# Reshaping a nanobody against an Enterococcus adenylate kinase

The starting design was a 121-residue nanobody directed at adenylate kinase from Enterococcus, or possibly one domain of it. All structures and effects described here came from calculations on modelled interfaces, with no experiment behind them.

Target sequence: MRRNTKKAKFFIALVKKYQMSPFYSFEILKEIYLYKVTDREISGLLNALKNDELLETNQKRITRSGRVQYIWKLTEKGMIEYHRLMEL

Starting design: QVQLVESGGGLVQAGDSLRLSCAASGLTFSRYAMGWFRQAPGREREFVASISWSGVSLYGTDSVKGRFAISRDNAKNTMYLQMNSLKPEDTAVYYCAALQLLGGGGYEFYWGQGTQVTVSS

Backbone model:
């Protein structure tokens, strides 16, 4: 992954916050980006990282209101790419 | 020949602390990211923590983060895992690993033989 891109900065921020722990996409808006990023923009970045196999979403929950919440997690390839970006 | 040797495991009671060490030889230690993995009986091996050559750390789960601390001493070619507030669910064989980055985005791990940590209630 090229350094200093929006995707790389987003990925680094995710890894620093969540490590290898699972997280929901709504936590990203709450924890990392408060007011300048839409759900669509976050979804686009998450899917780009999934397509690179750096994140995965193999599980989901259904809330009491019937909403589907996807559970995201860093892959082993993602952990290795984080170390590559941080120069080991 | 790369060799990784873990030490510091043992039998302790819940709430105790242990410090694991991983001594590395046959590699340029300061150029490797290092990590700890663990495997309990009947479970898959799980990632515990890793540390870059410059000291940037990554932890596996929220229960480990805040209780365990990974560190390294590049002058001694040694990585450490400080384990505090140990719980019975931390019982596992703990493995040291060195991450080799390959061309084309590939990678490989070198593994130690493991050290047993047993936490009784």
């Amino acid at each position: 992954m090229r350094r200093n891109t929006k995707k790389a900065k987003f990925f680094i921020a995710l890894v620093k916050k969540y490590q290898m722990s699972p997280f929901y996409s709504f936590e990203i808006l709450k924890e990392i980006y408060l007011y300048k990023v839409t759900d669509r923009e976050i979804s686009g970045l998450l899917n780009a990282l999934k397509n690179d196999e750096l994140l995965e979403t193999n599980q989901k929950r259904i809330t009491r209101s019937g909403r589907v919440q996807y559970i995201w997690k860093l892959t082993e390839k993602g952990m290795i790419e984080y170390h590559r970006l941080m120069e080991l | 020949q790369v060799q990784l040797v873990e030490s510091g495991g043992g039998l302790v009671q819940a709430g105790d602390s242990l410090r694991l060490s991983c001594a590395a030889s046959g590699l340029t230690f300061s150029r490797y990211a290092m990590g700890w993995f663990r495997q309990a009986p009947g479970r898959e091996r799980e990632f515990v923590a890793s540390i870059s050559w410059s000291g940037v750390s990554l932890y596996g789960t929220d229960s480990v983060k805040g209780r365990f601390a990974i560190s390294r001493d590049n002058a001694k070619n040694t990585m450490y895992l400080q384990m505090n507030s140990l719980k019975p669910e931390d019982t596992a064989v703990y493995y040291c690993a060195a991450l080799q980055l390959l061309g084309g985005g590939g990678y490989e791990f070198y593994w130690g033989q493991g050290t047993q940590v047993t936490v009784s209630s």

Residues are numbered sequentially along each chain, without an antibody numbering scheme.

The nanobody sat against the target's C-terminal helix and the loop from Q19 to S21. Binder A33 in CDR1 and S50 in CDR2 met target H83, while V56 and L58 of CDR2 covered a largely hydrophobic patch. The backbone of binder Y59 held the loop, and CDR3 reached target I80 and R84. Each design below was made from the running best and compared with it.

## R31W

Binder R31, in CDR1, only grazed the target's last residue, L88. With tryptophan there, the design was a poorer predicted binder and was dropped. Its placement became uncertain, which so marginal a contact does not explain.

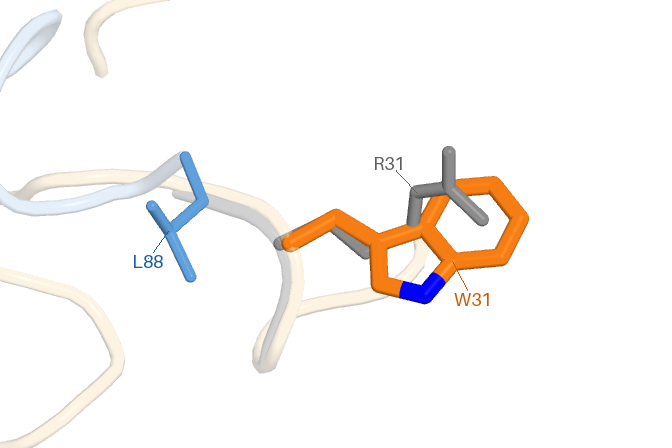
R31W near target L88, with the old side chain gray, the new one orange and target residues blue. Here and below, any dashes link polar atoms that lie close in one sampled model; only those that persist from model to model count as bonds in the text.

## L102V

In CDR3, L102 brushed target R84. Shortening it to valine left predicted binding about the same, and the replacement was not kept. Valine made no lasting contact, suggesting that the leucine contributed little, although binder S52 gained a hydrogen bond to target E87.

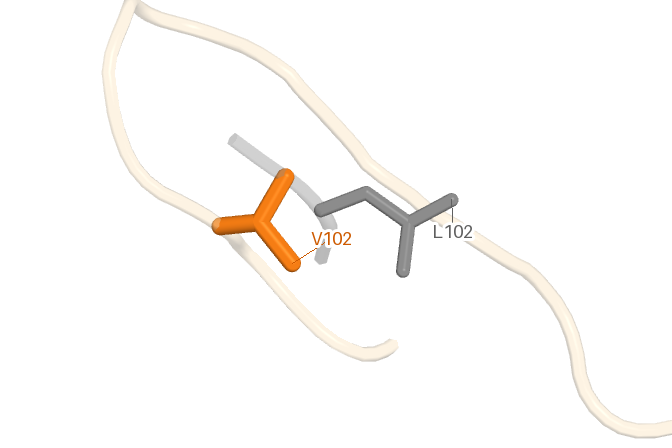
L102V, with no target residue close enough to be drawn.

## A33S and Y107R

Binder A33 rested against target H83, and Y107 of CDR3 against I80. The calculation disfavored this pair and found no reliable arrangement for the complex. Both replacements added polarity at packing contacts, so either could have been responsible.

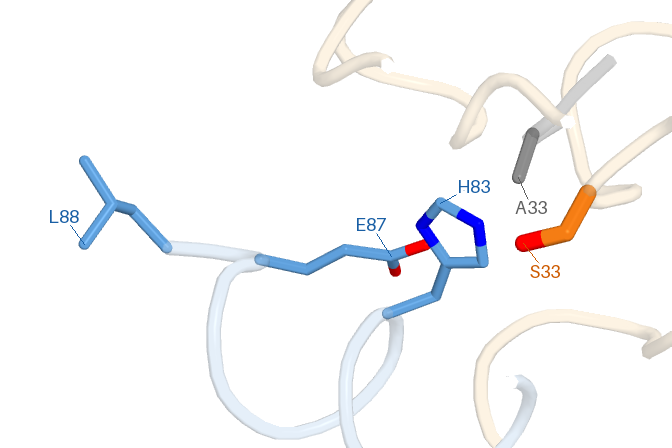
A33S beside target H83, E87 and L88.

## S50R, Y107H and F109V

Binder S50 hydrogen-bonded to target H83, Y107 lay against I80, and F109 of CDR3 skimmed E76 and M79. This design was predicted to bind worse and could not be placed with confidence. Arginine may have been too long for the serine's space, though the other replacements could also have contributed.

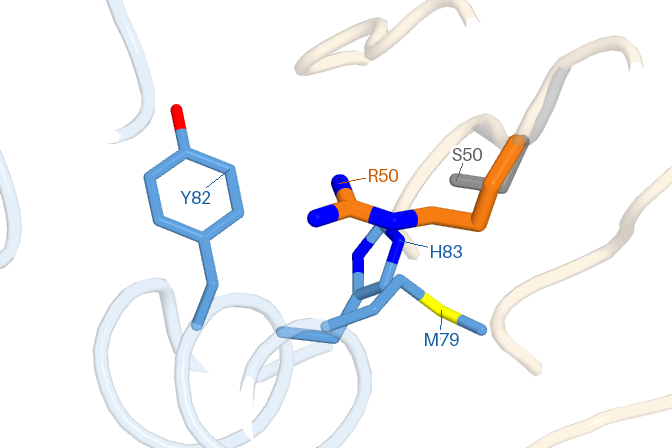
S50R laid onto the earlier design's pose, with target M79, Y82 and H83.

## S52Y

S52, in CDR2, made glancing contact with target H83 and L88. Tyrosine was predicted to be damaging. No dependable binding geometry emerged, perhaps because a large ring could not fit so close to the helix.

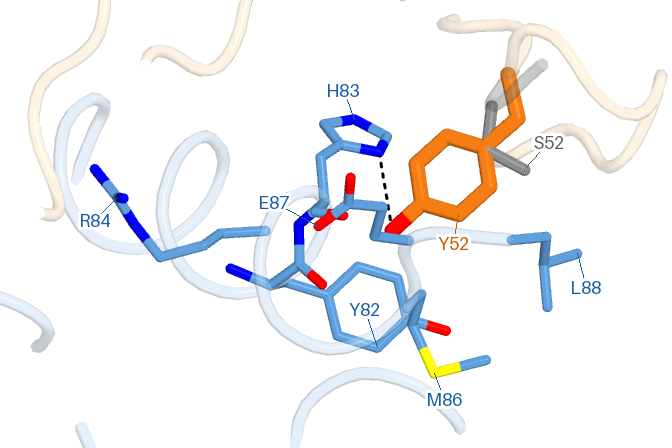
S52Y among target Y82, H83, R84, M86, E87 and L88.

## L58F and Y59F

Binder L58 nestled against target Q19, M20 and M79, while the Y59 backbone hydrogen-bonded to Q19 and M20. With phenylalanine at both positions, the modelled interface deteriorated and the pose became uncertain. Phenylalanine can still make backbone bonds, so crowding at 58 was a plausible but untested explanation.

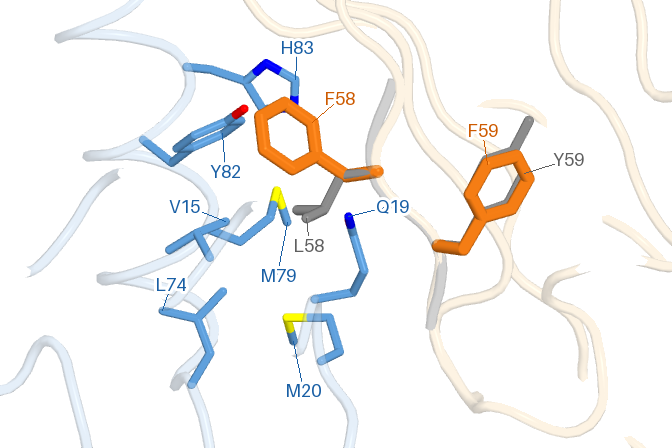
L58F and Y59F laid onto the earlier design's pose, near target Q19, M20, M79 and Y82.

## L99H, Y107S and F109L

In CDR3, L99 and Y107 both pressed against target I80, with F109 at the edge of E76 and M79. The result was a poorer predicted binder with no settled placement. Histidine and serine probably gave I80 less hydrophobic cover, although their effects were not separated.

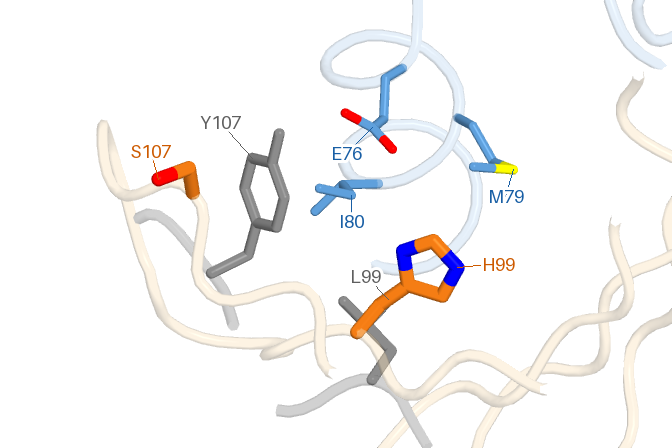
L99H and Y107S facing target E76, M79 and I80.

## V56N, L58M and L101Y

Binder V56 contacted target Y82 and M86, L58 met Q19, M20 and M79, and L101 of CDR3 lay along R84 and L88. This combination was disfavored by the calculation, leaving the starting design as the running best. Without a trustworthy model of the complex, the loss could not be traced to one replacement.

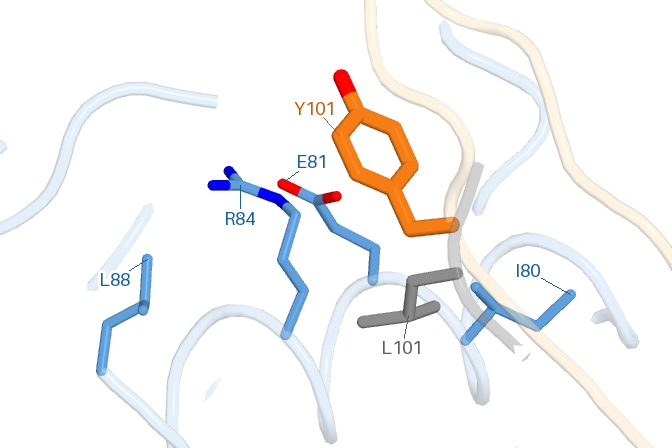
L101Y near target I80, E81, R84 and L88.

## V56P

Here V56, which leaned on target Y82 and M86, alone became proline. The modelled interface improved greatly, and this design became the running best. P56 kept the M86 contact, and binder S52 gained a hydrogen bond to target H83.

Since proline no longer packed against Y82, extra packing at this position was an unlikely explanation. Its ring restricts the backbone and may have held CDR2 in a shape that suited the helix.

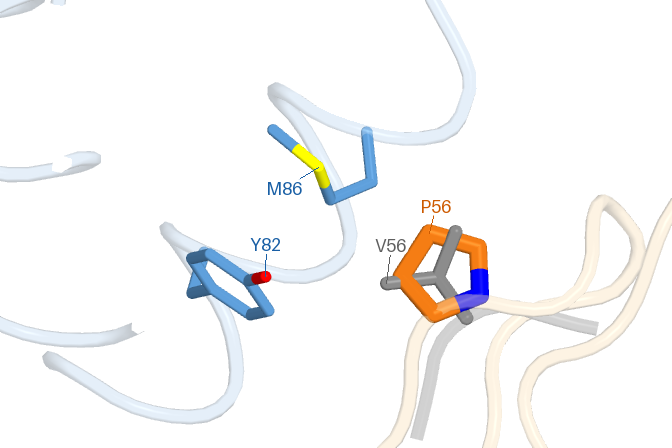
V56P beside target Y82 and M86.

## Y59D and L102V

In the new running best, the backbone of Y59 bonded to target Q19 and M20, and that of L102 to R84. The design was predicted to bind far worse, with no credible pose. L102V had been neutral earlier, albeit before V56P, so suspicion fell on the aspartate, which may have unsettled the segment holding the target loop.

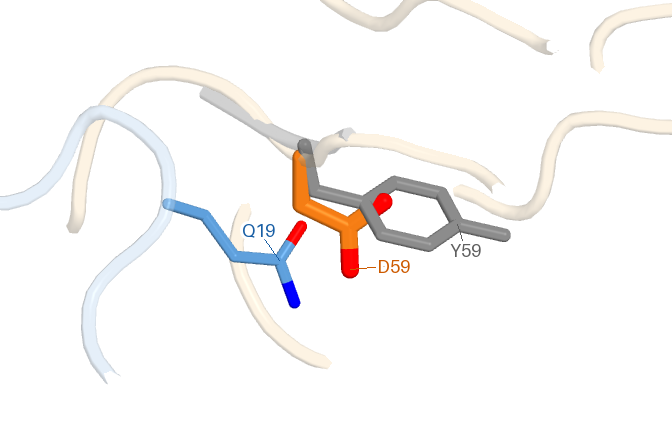
Y59D next to target Q19.

## S52N and W53N

Binder S52 hydrogen-bonded to target H83, and the backbone of its CDR2 neighbor W53 to E87. The asparagines were predicted to be tolerated but offered no advantage and were not kept.

N52 bonded to both the side chain and backbone of H83 and also contacted M86, whereas N53 only skimmed E87 and L88. Elsewhere, binder S54 met L88 and Y107 bonded to E76, but Y59 lost its backbone bond to M20. Gains and losses seemed to cancel.

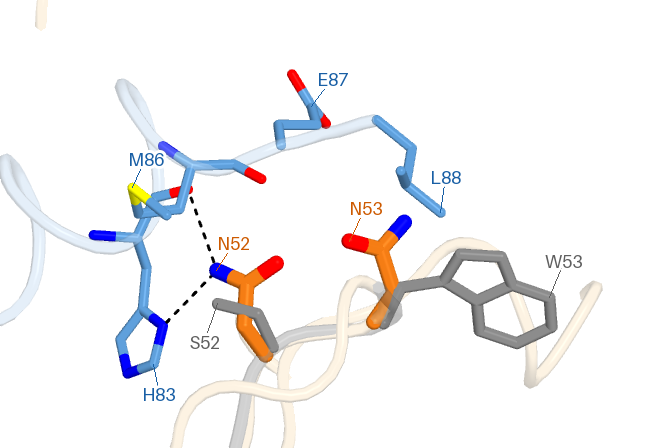
S52N and W53N with target H83, M86, E87 and L88.

## S54K

S54, in CDR2, lightly touched target M86 and E87. Lysine made the design a poorer predicted binder. Despite its positive charge, it formed no salt bridge with E87 and remained peripheral. The bond between binder Y59 and target M20 disappeared, hinting at a shift in CDR2.

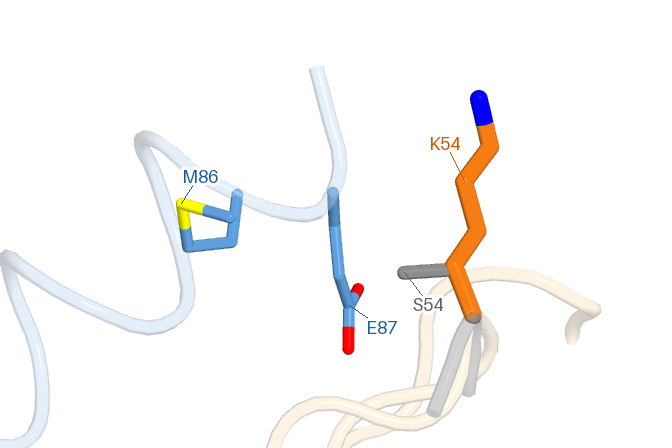
S54K near target M86 and E87.

## P56Y

P56 lay against target M86. When tyrosine took its place, the modelled interface deteriorated, so proline stayed. Y56 still reached M86, and binder R45 gained a salt bridge with target E76, but the hydrogen bonds from S52 to H83 and from W53 to E87 were lost. This supported the idea that proline helped by shaping the loop.

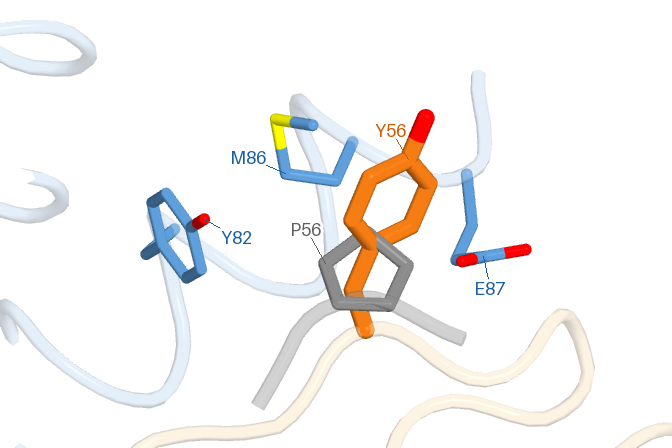
P56Y with target Y82, M86 and E87.

## A33I, S57T and L58V

Binder A33 contacted target H83, S57 of CDR2 grazed Q19, and L58 lay against V15, Q19, M79 and Y82. Together the replacements were predicted to be advantageous, and all were carried into the running best.

I33 retained H83, while T57 lightly touched Q19, Y82 and H83. V58 exchanged its V15 contact for H83, and binder S52 now packed there too. A snugger fit around the histidine probably helped, but no single replacement could be credited.

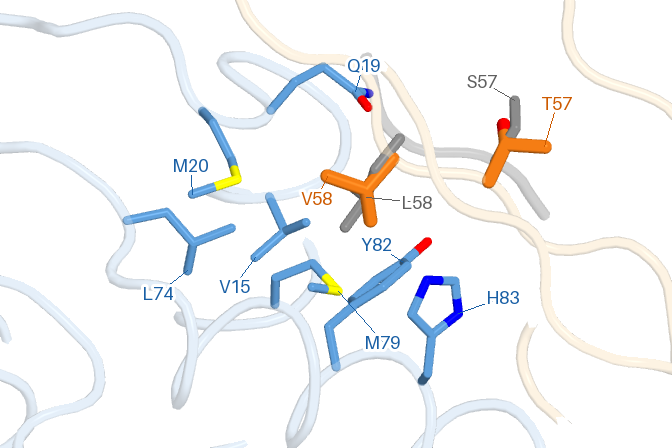
L58V and S57T near target V15, Q19, M79, Y82 and H83.

## S50R and L99V

S50 now both bonded to and rested against target H83, and L99 covered I80. This pair was strongly disfavored by the calculation, and the binder's position became unreliable. Both designs containing S50R had fared poorly, consistent with a cramped site, though valine may also have left I80 underpacked.

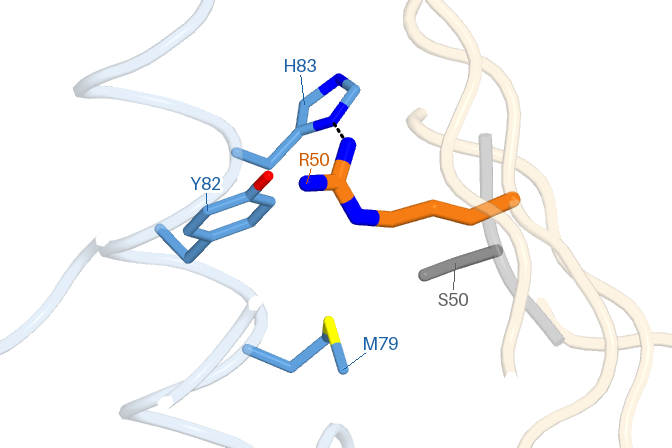
S50R facing target M79, Y82 and H83.

## G105A

The backbone of G105, in CDR3, hydrogen-bonded to target R84. Alanine made little difference to predicted binding and was not adopted. That bond survived, and the backbones of binder L102 and G104 also engaged R84, so added hydrogen bonds did not guarantee a better prediction.

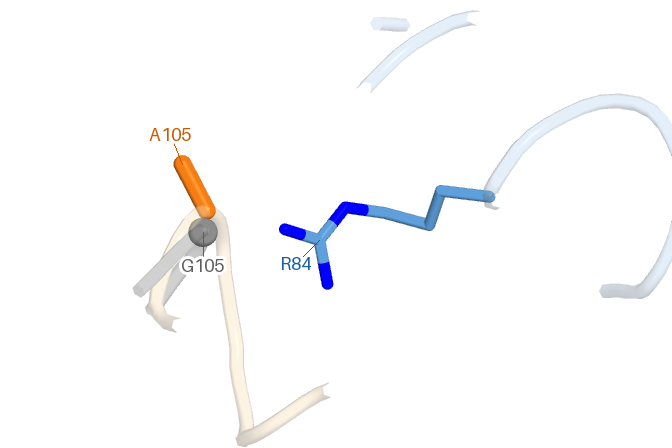
G105A beside target R84.

## L99F and F109L

Binder L99 contacted target I80, and F109 by now lay against E76 and I80. The design was predicted to bind better and became the running best.

F99 spanned E76, M79 and I80, while L109 merely brushed E76. Binder I33 reached I80, S50 reached M79 and Y107 hydrogen-bonded to E76, although L101 stopped packing against R84. Moving the aromatic ring from 109 to 99 seemed to cover the helix more fully, but neither replacement was tried alone.

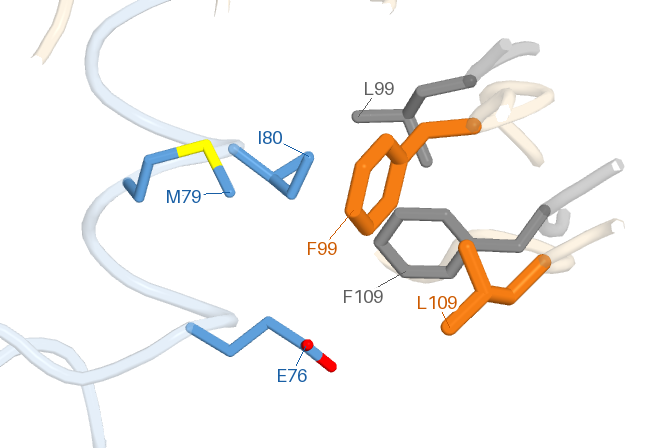
L99F and F109L against target E76, M79 and I80.

## The final design

The overall best carried A33I, V56P, S57T, L58V, L99F and F109L. It was a far better predicted binder than the start, with a confidently modelled interface.

Final sequence: QVQLVESGGGLVQAGDSLRLSCAASGLTFSRYIMGWFRQAPGREREFVASISWSGPTVYGTDSVKGRFAISRDNAKNTMYLQMNSLKPEDTAVYYCAAFQLLGGGGYELYWGQGTQVTVSS

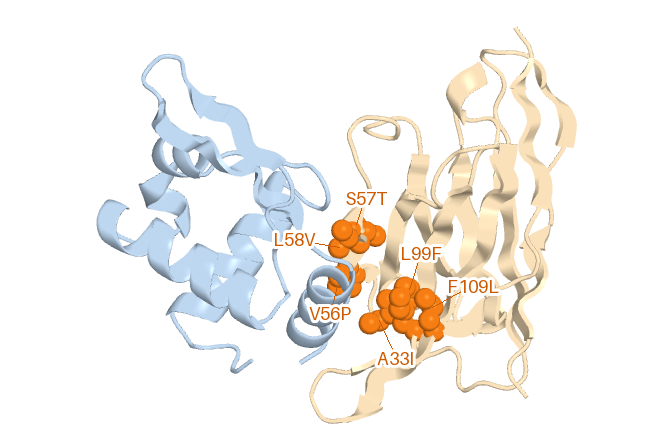
The final complex, with the target pale blue, the binder pale orange and side chains that differ from the start as orange spheres.

## What this target wants from a binder

The predictions favored hydrophobic cover for the helix around target M79, I80, Y82 and H83, supplied by binder I33, F47, V58, F99 and Y107, with Y107 also bonding to E76. They favored small polar residues at binder 50 and 52 for hydrogen bonding to H83, while S52, W53 and S54 engaged E87. Proline at 56, beside target M86, gave the clearest single predicted gain, and the Y59 backbone anchored the target's Q19 and M20.

The calculations disfavored tryptophan at binder 31, tyrosine at 52 or 56, and lysine at 54. With less certainty, because these came in combinations, they also argued against arginine at 50, aspartate at 59, a bulky ring at 58, and trading the side chains at 33, 99 and 107 for more polar ones.